# Shaping a nanobody against the toxin RelE

A histidine sits midway along a helix of the bacterial addiction module toxin RelE, with a glutamate about one turn before it and a tyrosine about one turn after. This mix of polar and aromatic surface is the site our 123-residue nanobody faces.

Target sequence: MHMKRLFWIGSSREDLKEFPDEVRNEMGHGLYLAQMGERHNHAKTLSGLGSAKIIEIRENDRSGTYRVVYSVEMEEFIFVLHAFQKKSKSGISTPKQDVNLIKRRLKEAESLYKELTRENNNEKKDQI

Starting nanobody: QVQLQESGGGLVQAGGSLRLSCAASGRTLSSLTMGWFRQAPGKEREFVTAISSSRGTPNYADSVKGRFTISRDNAKNTAYLQMNSLKPEDTAVYYCAGFQFGRGDPGLFYSYWGQGTQVTVSS

The two are predicted to dock like this:
Amino acid sequence: MHMKRLFWIGSSREDLKEFPDEVRNEMGHGLYLAQMGERHNHAKTLSGLGSAKIIEIRENDRSGTYRVVYSVEMEEFIFVLHAFQKKSKSGISTPKQDVNLIKRRLKEAESLYKELTRENNNEKKDQI
Amino acid sequence: QVQLQESGGGLVQAGGSLRLSCAASGRTLSSLTMGWFRQAPGKEREFVTAISSSRGTPNYADSVKGRFTISRDNAKNTAYLQMNSLKPEDTAVYYCAGFQFGRGDPGLFYSYWGQGTQVTVSS
Repeated sequence: MHMKRLFWIGSSREDLKEFPDEVRNEMGHGLYLAQMGERHNHAKTLSGLGSAKIIEIRENDRSGTYRVVYSVEMEEFIFVLHAFQKKSKSGISTPKQDVNLIKRRLKEAESLYKELTRENNNEKKDQI
Repeated sequence: QVQLQESGGGLVQAGGSLRLSCAASGRTLSSLTMGWFRQAPGKEREFVTAISSSRGTPNYADSVKGRFTISRDNAKNTAYLQMNSLKPEDTAVYYCAGFQFGRGDPGLFYSYWGQGTQVTVSS
């Protein structure tokens, strides 16, 4: 089984830790599925964020709507870009503040991806 | 901490059905995400299905959608895989897996695996 490696960008890991327990568990399930090349049933592709494949998992809770946004690079890496609570009055659109943060962290993820693929090209191993 | 034991594998004709069971001990199943994986000879192990611990939302690989159903019975501490309309390409060793995410660290998780049960689908 080929599992994608998962990396946390910026404070995304700490932000996810603050979610309610049931939401956090469901997001962990969704990220694990992503590592296996699958998608959570509540995952959707975000458009309008450039050419990168950006995916959002949405979970509703009594305390609000929670989202985790990640990117998939070359079927090898998952970069978790942002975890946040969306206030209910915002409808379905992602707030501008969160969009801007996702874009900045996508650039960080792309830089890390280039470093990782340079290292991988120097050391190849069979997978188990 | 958690022991998983699969059962229910065997030989079945194409078009037939089987139900696999995964009994858990050492800990209640209700706190785990449960999944099924399979490995055919000469192939890598692949994802079949999983069902989350908190909301019971199942996910299926495209190759089994509409034919397989994952479920759990928390009172019996057992997860199930109902396999219908079996095809020769479903022949594999099937593994039950359980996943626990760390409470204070969502990026840390533990995986638990059974020993596997053989499913053989004859044409």

All structures and outcomes here are computed, and none has been tested by experiment. Numbering is sequential along each chain, with no antibody scheme applied. Each step alters the running best, which at first is the starting nanobody. Changes are always to the binder.

## Pro58Lys

Is Pro58Lys, in CDR2, worth synthesizing for tighter binding? Likely yes: predicted binding improves.

The backbone of Pro58 hydrogen-bonds to target Asn41, whereas lysine only grazes that residue. Binder Arg45 and Asn59 also lose hydrogen bonds, so the contacts do not explain the gain. Lys58 is carried forward.

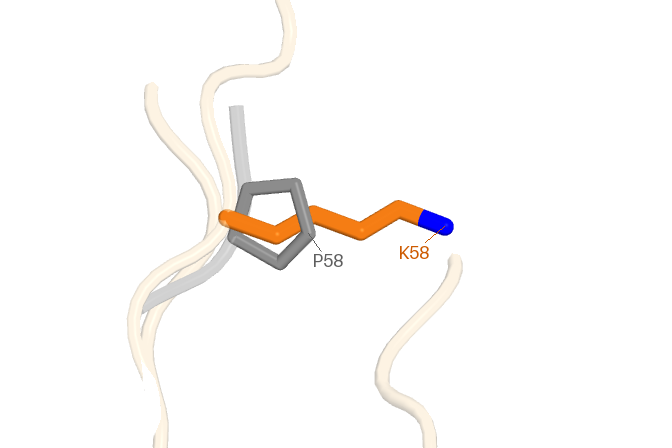
Pro58Lys, with the old side chain gray and the new one orange; target residues, blue in the close-ups, are too distant to appear here. Dashes in these pictures mark polar contacts in a single prediction; a bond that most other predictions lack is treated as absent in the text.

## Thr33Asn

If the running best acquires Thr33Asn in CDR1, which way does binding move? Upward, the prediction says.

Threonine rests against target His29. Asparagine preserves that contact and adds a hydrogen bond to target Asn25. Its amide may suit this polar stretch of helix, although bonds also come and go elsewhere. Asn33 is kept.

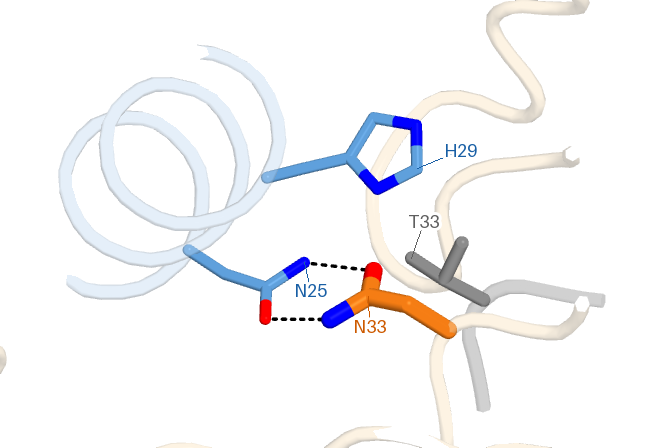
Thr33Asn beside target Asn25 and His29.

## Phe99Pro

Does Phe99Pro, in CDR3, undermine what the running best does well? Yes, predicted binding falls sharply.

Both residues lie against target Tyr32, so the contacts offer little explanation. Proline restricts the backbone and lacks an amide hydrogen, which may disturb the base of CDR3. Phe99 stays.

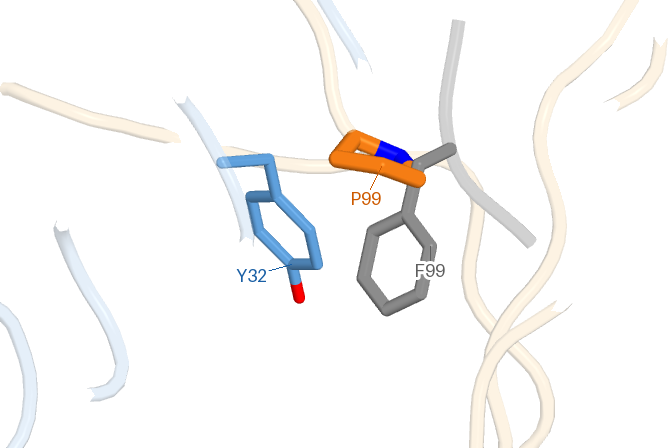
Phe99Pro beside target Tyr32.

## Phe99Tyr

Is Phe99Tyr harmful or helpful? Neither, judging by predicted binding.

Tyrosine maintains the packing on target Tyr32 and adds a hydrogen bond to target His29. Meanwhile, binder Asn33 loses its contact with that histidine, so one interaction may simply replace another. The change is not kept.

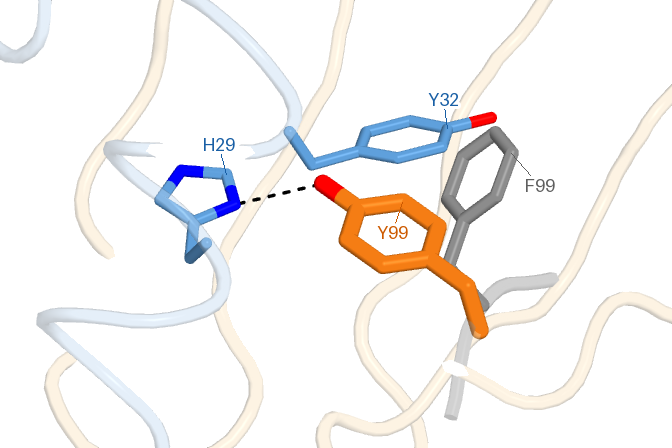
Phe99Tyr with target His29 and Tyr32.

## Ser54Tyr

Does Ser54Tyr, in CDR2, enhance affinity, reduce it or leave it alone? It is predicted to be neutral.

Serine hydrogen-bonds to target Asn25, Glu26 and the backbone of Glu22. Tyrosine gives up these bonds but still leans on Glu22 and Asn25. The position seems to have room for a ring, whose packing may compensate. Ser54 stays.

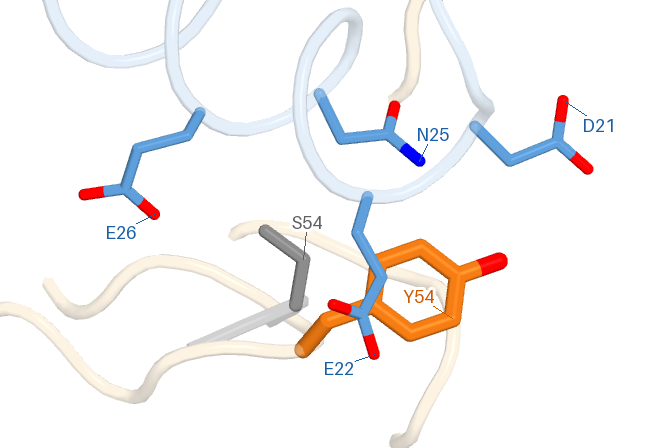
Ser54Tyr with target Asp21, Glu22, Asn25 and Glu26.

## Ser52Leu and Ser54Ala

Does a variant with Ser52Leu and Ser54Ala, both in CDR2, bind worse than the running best? Yes, it is predicted to be far worse.

Ser52 normally hydrogen-bonds to target Glu26 and nestles against His29, while Ser54 bonds along the same helix. With both hydroxyls gone, the model finds no reliable placement for the binder. Since position 54 has just tolerated losing its bonds, leucine is the likelier culprit, though the pair cannot prove it. Both serines stay.

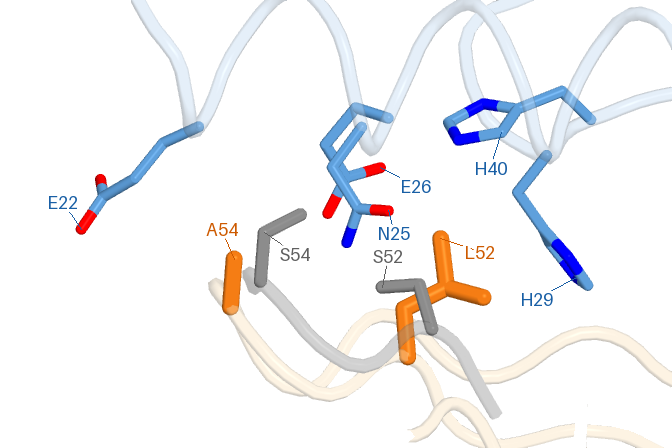
Ser52Leu and Ser54Ala with target Glu22, Asn25, Glu26, His29 and His40.

## Arg55Phe and Phe109Tyr

Would Arg55Phe in CDR2, together with Phe109Tyr in CDR3, be worth making? Probably so, as binding is expected to tighten.

Arg55 forms salt bridges with target Glu22, Glu59 and Asp61. Phenylalanine instead packs against Glu22, Val23, Glu26 and Glu59, and its backbone bonds to Glu26. Exposed salt bridges compete with water, and covering valine and the carbon stems of glutamates may be worth more. Tyr109 touches target Tyr32 as Phe109 does. Neither change can be credited alone, and both are carried forward.

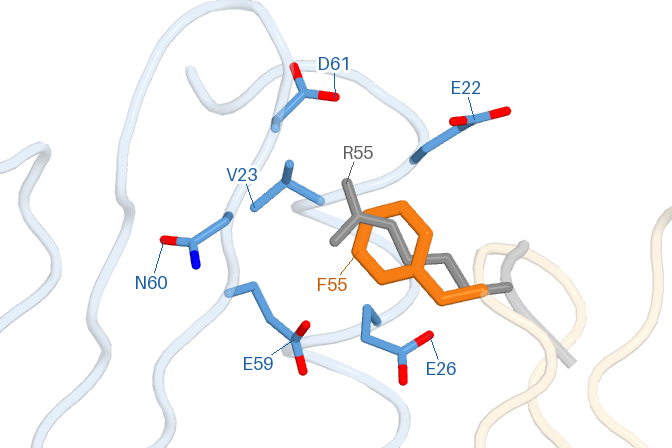
Arg55Phe with target Glu22, Val23, Glu26, Glu59, Asn60 and Asp61.

## Ser52Phe and Asp105Glu

Suppose the running best takes on Ser52Phe in CDR2 and Asp105Glu in CDR3: where does binding go? Steeply downward, according to the model.

Phenylalanine touches target Glu26, His29, Leu33 and His40, but serine's hydrogen bond is gone. The binder shifts, and its Ser53 and Ser54 lose their bonds to target Asn25. Glu105 only brushes target Arg13, where aspartate makes a salt bridge. Crowding at position 52 is a plausible cause, but either change could contribute. Neither is kept.

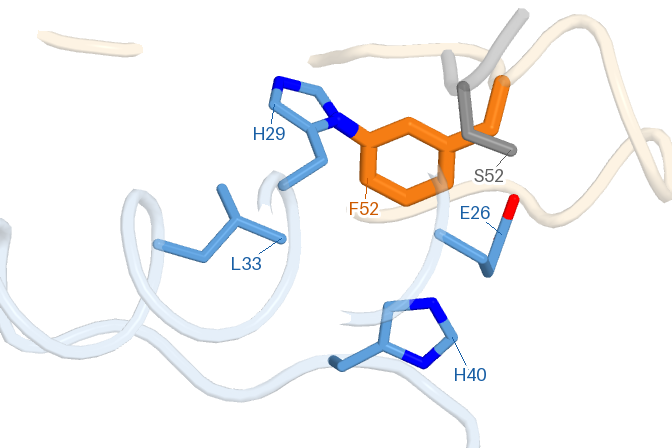
Ser52Phe with target Glu26, His29, Leu33 and His40.

## Lys58Ser

Does Lys58Ser weaken the hold of the running best? No, it keeps pace in predicted binding.

In the running best, the backbone of Lys58 now bonds to target Asn41, and serine does the same. This suggests that the earlier gain does not depend on lysine's charge or length. Lys58 stays.

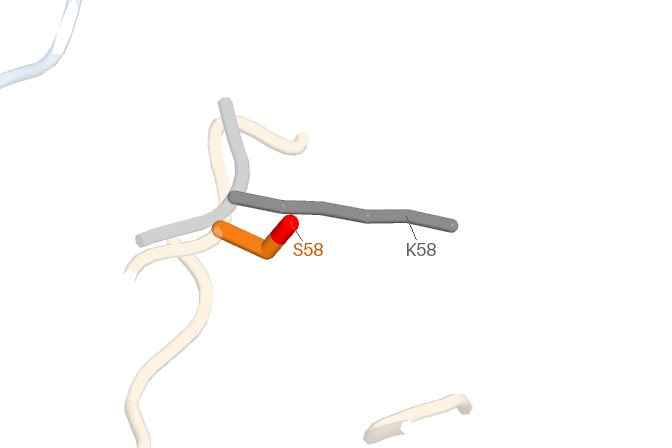
Lys58Ser, with no target residue near enough to draw.

## Phe55His and Gly107Asp

Do Phe55His and the CDR3 change Gly107Asp help or harm? Together they harm predicted binding.

Histidine still packs on target Glu26 and Glu59 and adds a hydrogen bond to the latter, but loses Glu22 and Val23. Gly107 skims target Trp8 and Arg13, while aspartate finds no lasting partner, and binder Gly104 loses its bond to target Arg24. Reduced packing or an unsettled CDR3 could be responsible. Both changes are dropped.

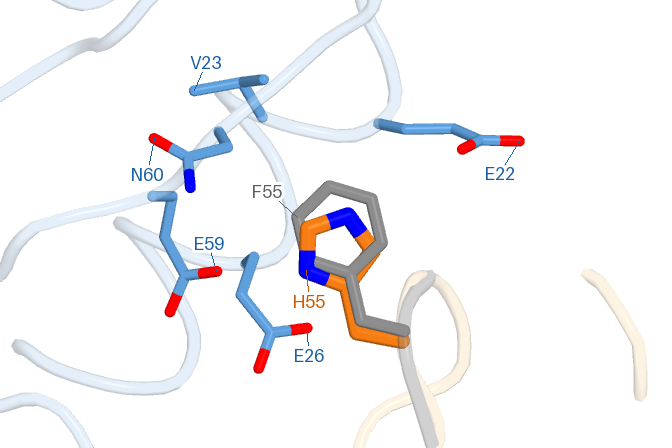
Phe55His with target Glu22, Val23, Glu26, Glu59 and Asn60.

## Thr57Glu

How should Thr57Glu, in CDR2, be classed for its effect on affinity? As neutral, on the prediction.

Threonine bonds to target Glu26 and rests on His40. Glutamate touches both and reaches further, bonding to target Asn41 and His42. However, target Glu26 loses hydrogen bonds from binder positions 54 and 57, which may cancel the benefit. Thr57 stays.

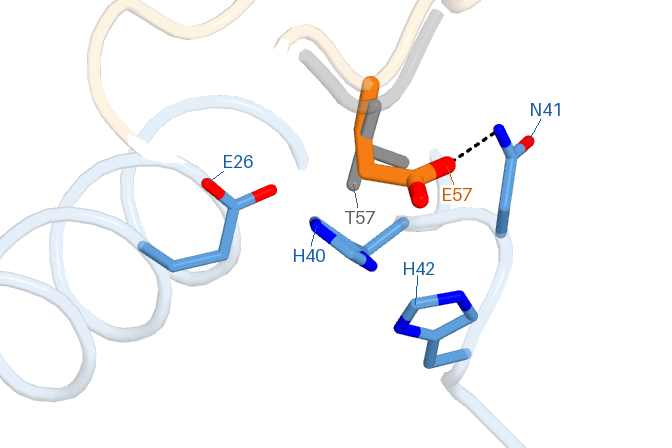
Thr57Glu with target Glu26, His40, Asn41 and His42.

## Phe99Ser and Gly104Val

Is the CDR3 variant with Phe99Ser and Gly104Val a weaker binder? No, the two designs are predicted to be comparable.

Serine gives up the contact with target Tyr32. Valine trades glycine's backbone bond to target Arg24 for packing on Leu16, Lys17 and Arg24, and neighbouring loop contacts rearrange. A gain may be masking a loss, but the ring at position 99 is evidently dispensable in this setting. Neither change is kept.

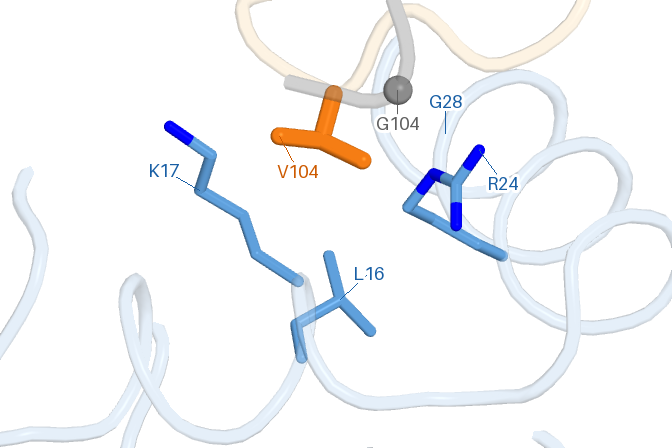
Gly104Val with target Leu16, Lys17, Arg24 and Gly28, the old binder laid onto the new pose.

## Asp105Tyr

Does Asp105Tyr merit synthesis if tighter binding is the goal? Probably not, since modelled binding looks unchanged.

The salt bridge to target Arg13 gives way to packing on Leu31 and Tyr32 and a hydrogen bond to Gln35. Binder Arg103 gains a salt bridge to target Glu18, while binder Pro106 leaves Leu16 and Lys17. CDR3 appears to have another, equally useful arrangement. Asp105 stays.

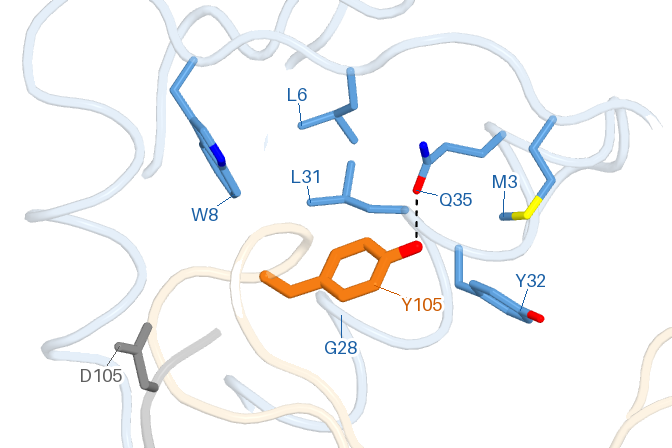
Asp105Tyr with target Met3, Leu6, Trp8, Gly28, Leu31, Tyr32 and Gln35, the old binder laid onto the new pose.

## Gly104Ala

With Gly104Ala added, in which direction would binding move? Probably nowhere: the prediction stays flat.

The backbone hydrogen bond switches from target Arg24 to Lys17. The loop seems to accommodate a methyl group by exchanging one partner for another. Gly104 stays.

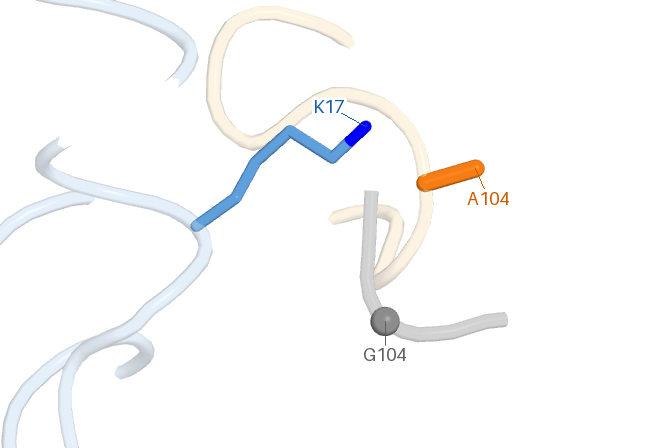
Gly104Ala beside target Lys17, the old binder laid onto the new pose.

## Ala50His and Phe99Val

Do Ala50His in CDR2 and Phe99Val in CDR3 erode what the running best achieves? No, computed binding holds level.

Alanine scarcely reaches target His29 and Leu33, whereas histidine bonds to His29 and packs on Tyr32. Valine preserves position 99's contact with Tyr32. Burying a polar ring costs it contact with water, which might offset the new bond, but the two effects cannot be separated. Neither change is kept.

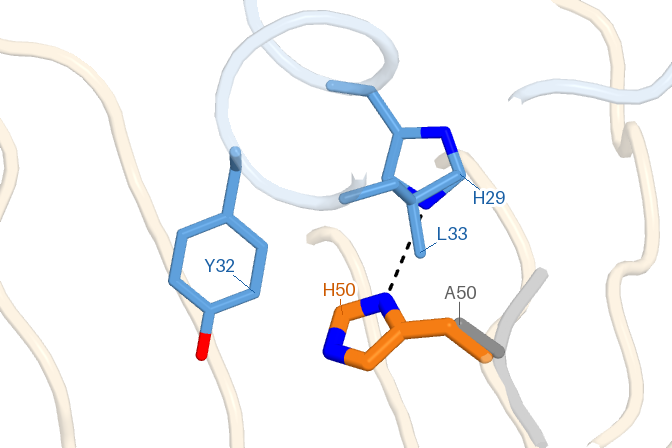
Ala50His with target His29, Tyr32 and Leu33.

## Ser52Arg

Is Ser52Arg helpful or harmful? Very harmful to predicted binding.

Serine's bond to target Glu26 and its contact with His29 give way to a complex that cannot be modelled with confidence. Arginine might seem a natural partner for glutamate, but it probably cannot fit. This change comes alone, and it supports the idea that bulk at position 52 also hurts the leucine and phenylalanine variants. Ser52 stays.

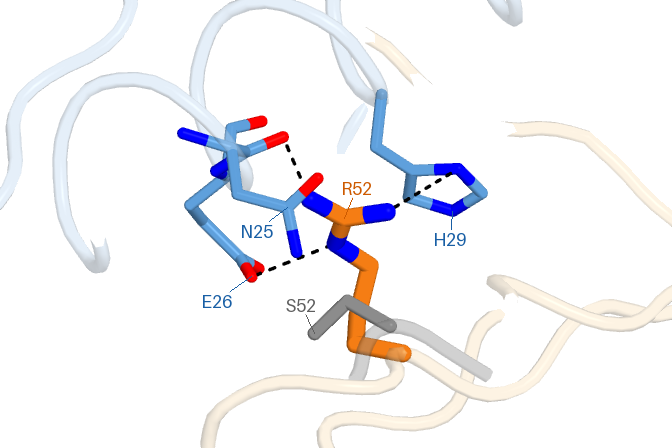
Ser52Arg with target Asn25, Glu26 and His29.

## Phe99Ile and Phe101Ile

Are Phe99Ile and Phe101Ile, both in CDR3, affinity-enhancing, reducing or neutral? As a pair, they are predicted to be enhancing.

Ile99 retains the contact with target Tyr32. Phe101 lies on target Gly28, and Ile101 covers both Gly28 and His29. Binder Gly104, Pro106 and Tyr109 gain contacts with target Lys17, Arg24 and Met3, respectively, although Asn33 loses its bond to target Asn25. Compact, branched side chains may let CDR3 settle more snugly on the helix. The credit belongs to the pair, and both are carried forward.

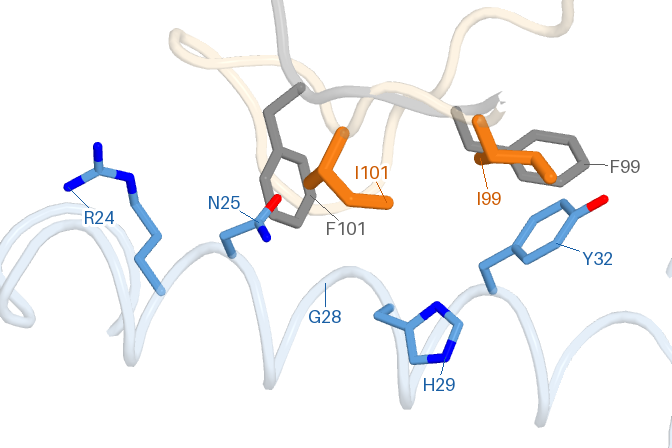
Phe99Ile and Phe101Ile with target Arg24, Asn25, Gly28, His29 and Tyr32.

## Ser54His

Does the Ser54His variant fall short of the running best? No, their predicted binding is similar.

Histidine stays against target Glu22 but loses serine's bonds to that residue's backbone and to Asn25. Binder Asn33 regains its bond to Asn25, while Phe55 loses its backbone bond to target Glu26. As with tyrosine, the position seems to tolerate a ring without profiting. Ser54 stays.

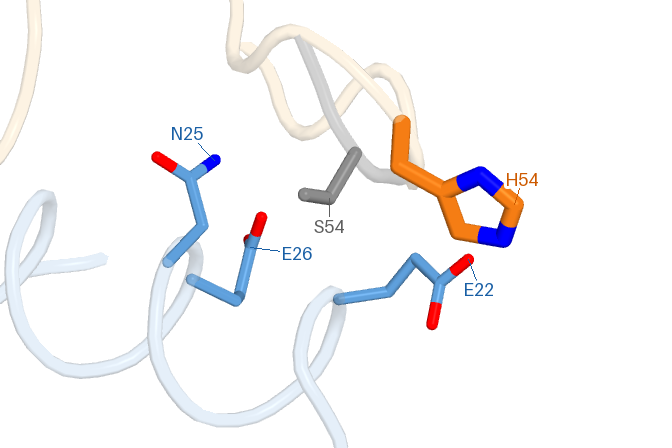
Ser54His with target Glu22, Asn25 and Glu26.

## What this target wants

The best design overall carries Thr33Asn, Arg55Phe, Pro58Lys, Phe99Ile, Phe101Ile and Phe109Tyr. It is predicted to bind far better than the start, with a confidently modelled interface.

Final nanobody: QVQLQESGGGLVQAGGSLRLSCAASGRTLSSLNMGWFRQAPGKEREFVTAISSSFGTKNYADSVKGRFTISRDNAKNTAYLQMNSLKPEDTAVYYCAGIQIGRGDPGLYYSYWGQGTQVTVSS

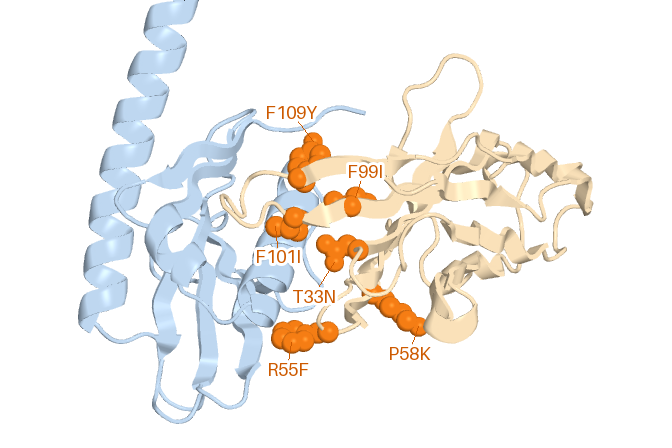
The final complex, with the target pale blue, the binder pale orange and side chains that differ from the start as orange spheres.

The predictions favor a binder fitted closely to the target helix running from Glu22 to Met36. In CDR2, they favor a small hydrogen-bonding serine at position 52, against target Glu26 and His29, and phenylalanine at 55, over target Val23 and the neighbouring glutamates. Lysine or serine serves at 58, and asparagine is preferred to threonine at CDR1 position 33.

In CDR3, they favor paired isoleucines at 99 and 101, covering target Gly28, His29 and Tyr32, with Tyr109 alongside, though that tyrosine is tested only together with Phe55. Binder Pro106 rests on target Trp8, Leu16, Lys17 and Arg24, and framework Phe37 and Phe47 cover target Met36, but these three are never varied. Binder positions 54, 57, 104 and 105 accept some alternatives without gain.

The predictions argue against bulk at 52, proline at 99, and His55 combined with Asp107. They also give little reason to chase extra hydrogen bonds or salt bridges for their own sake, since a new one here often comes with a loss nearby.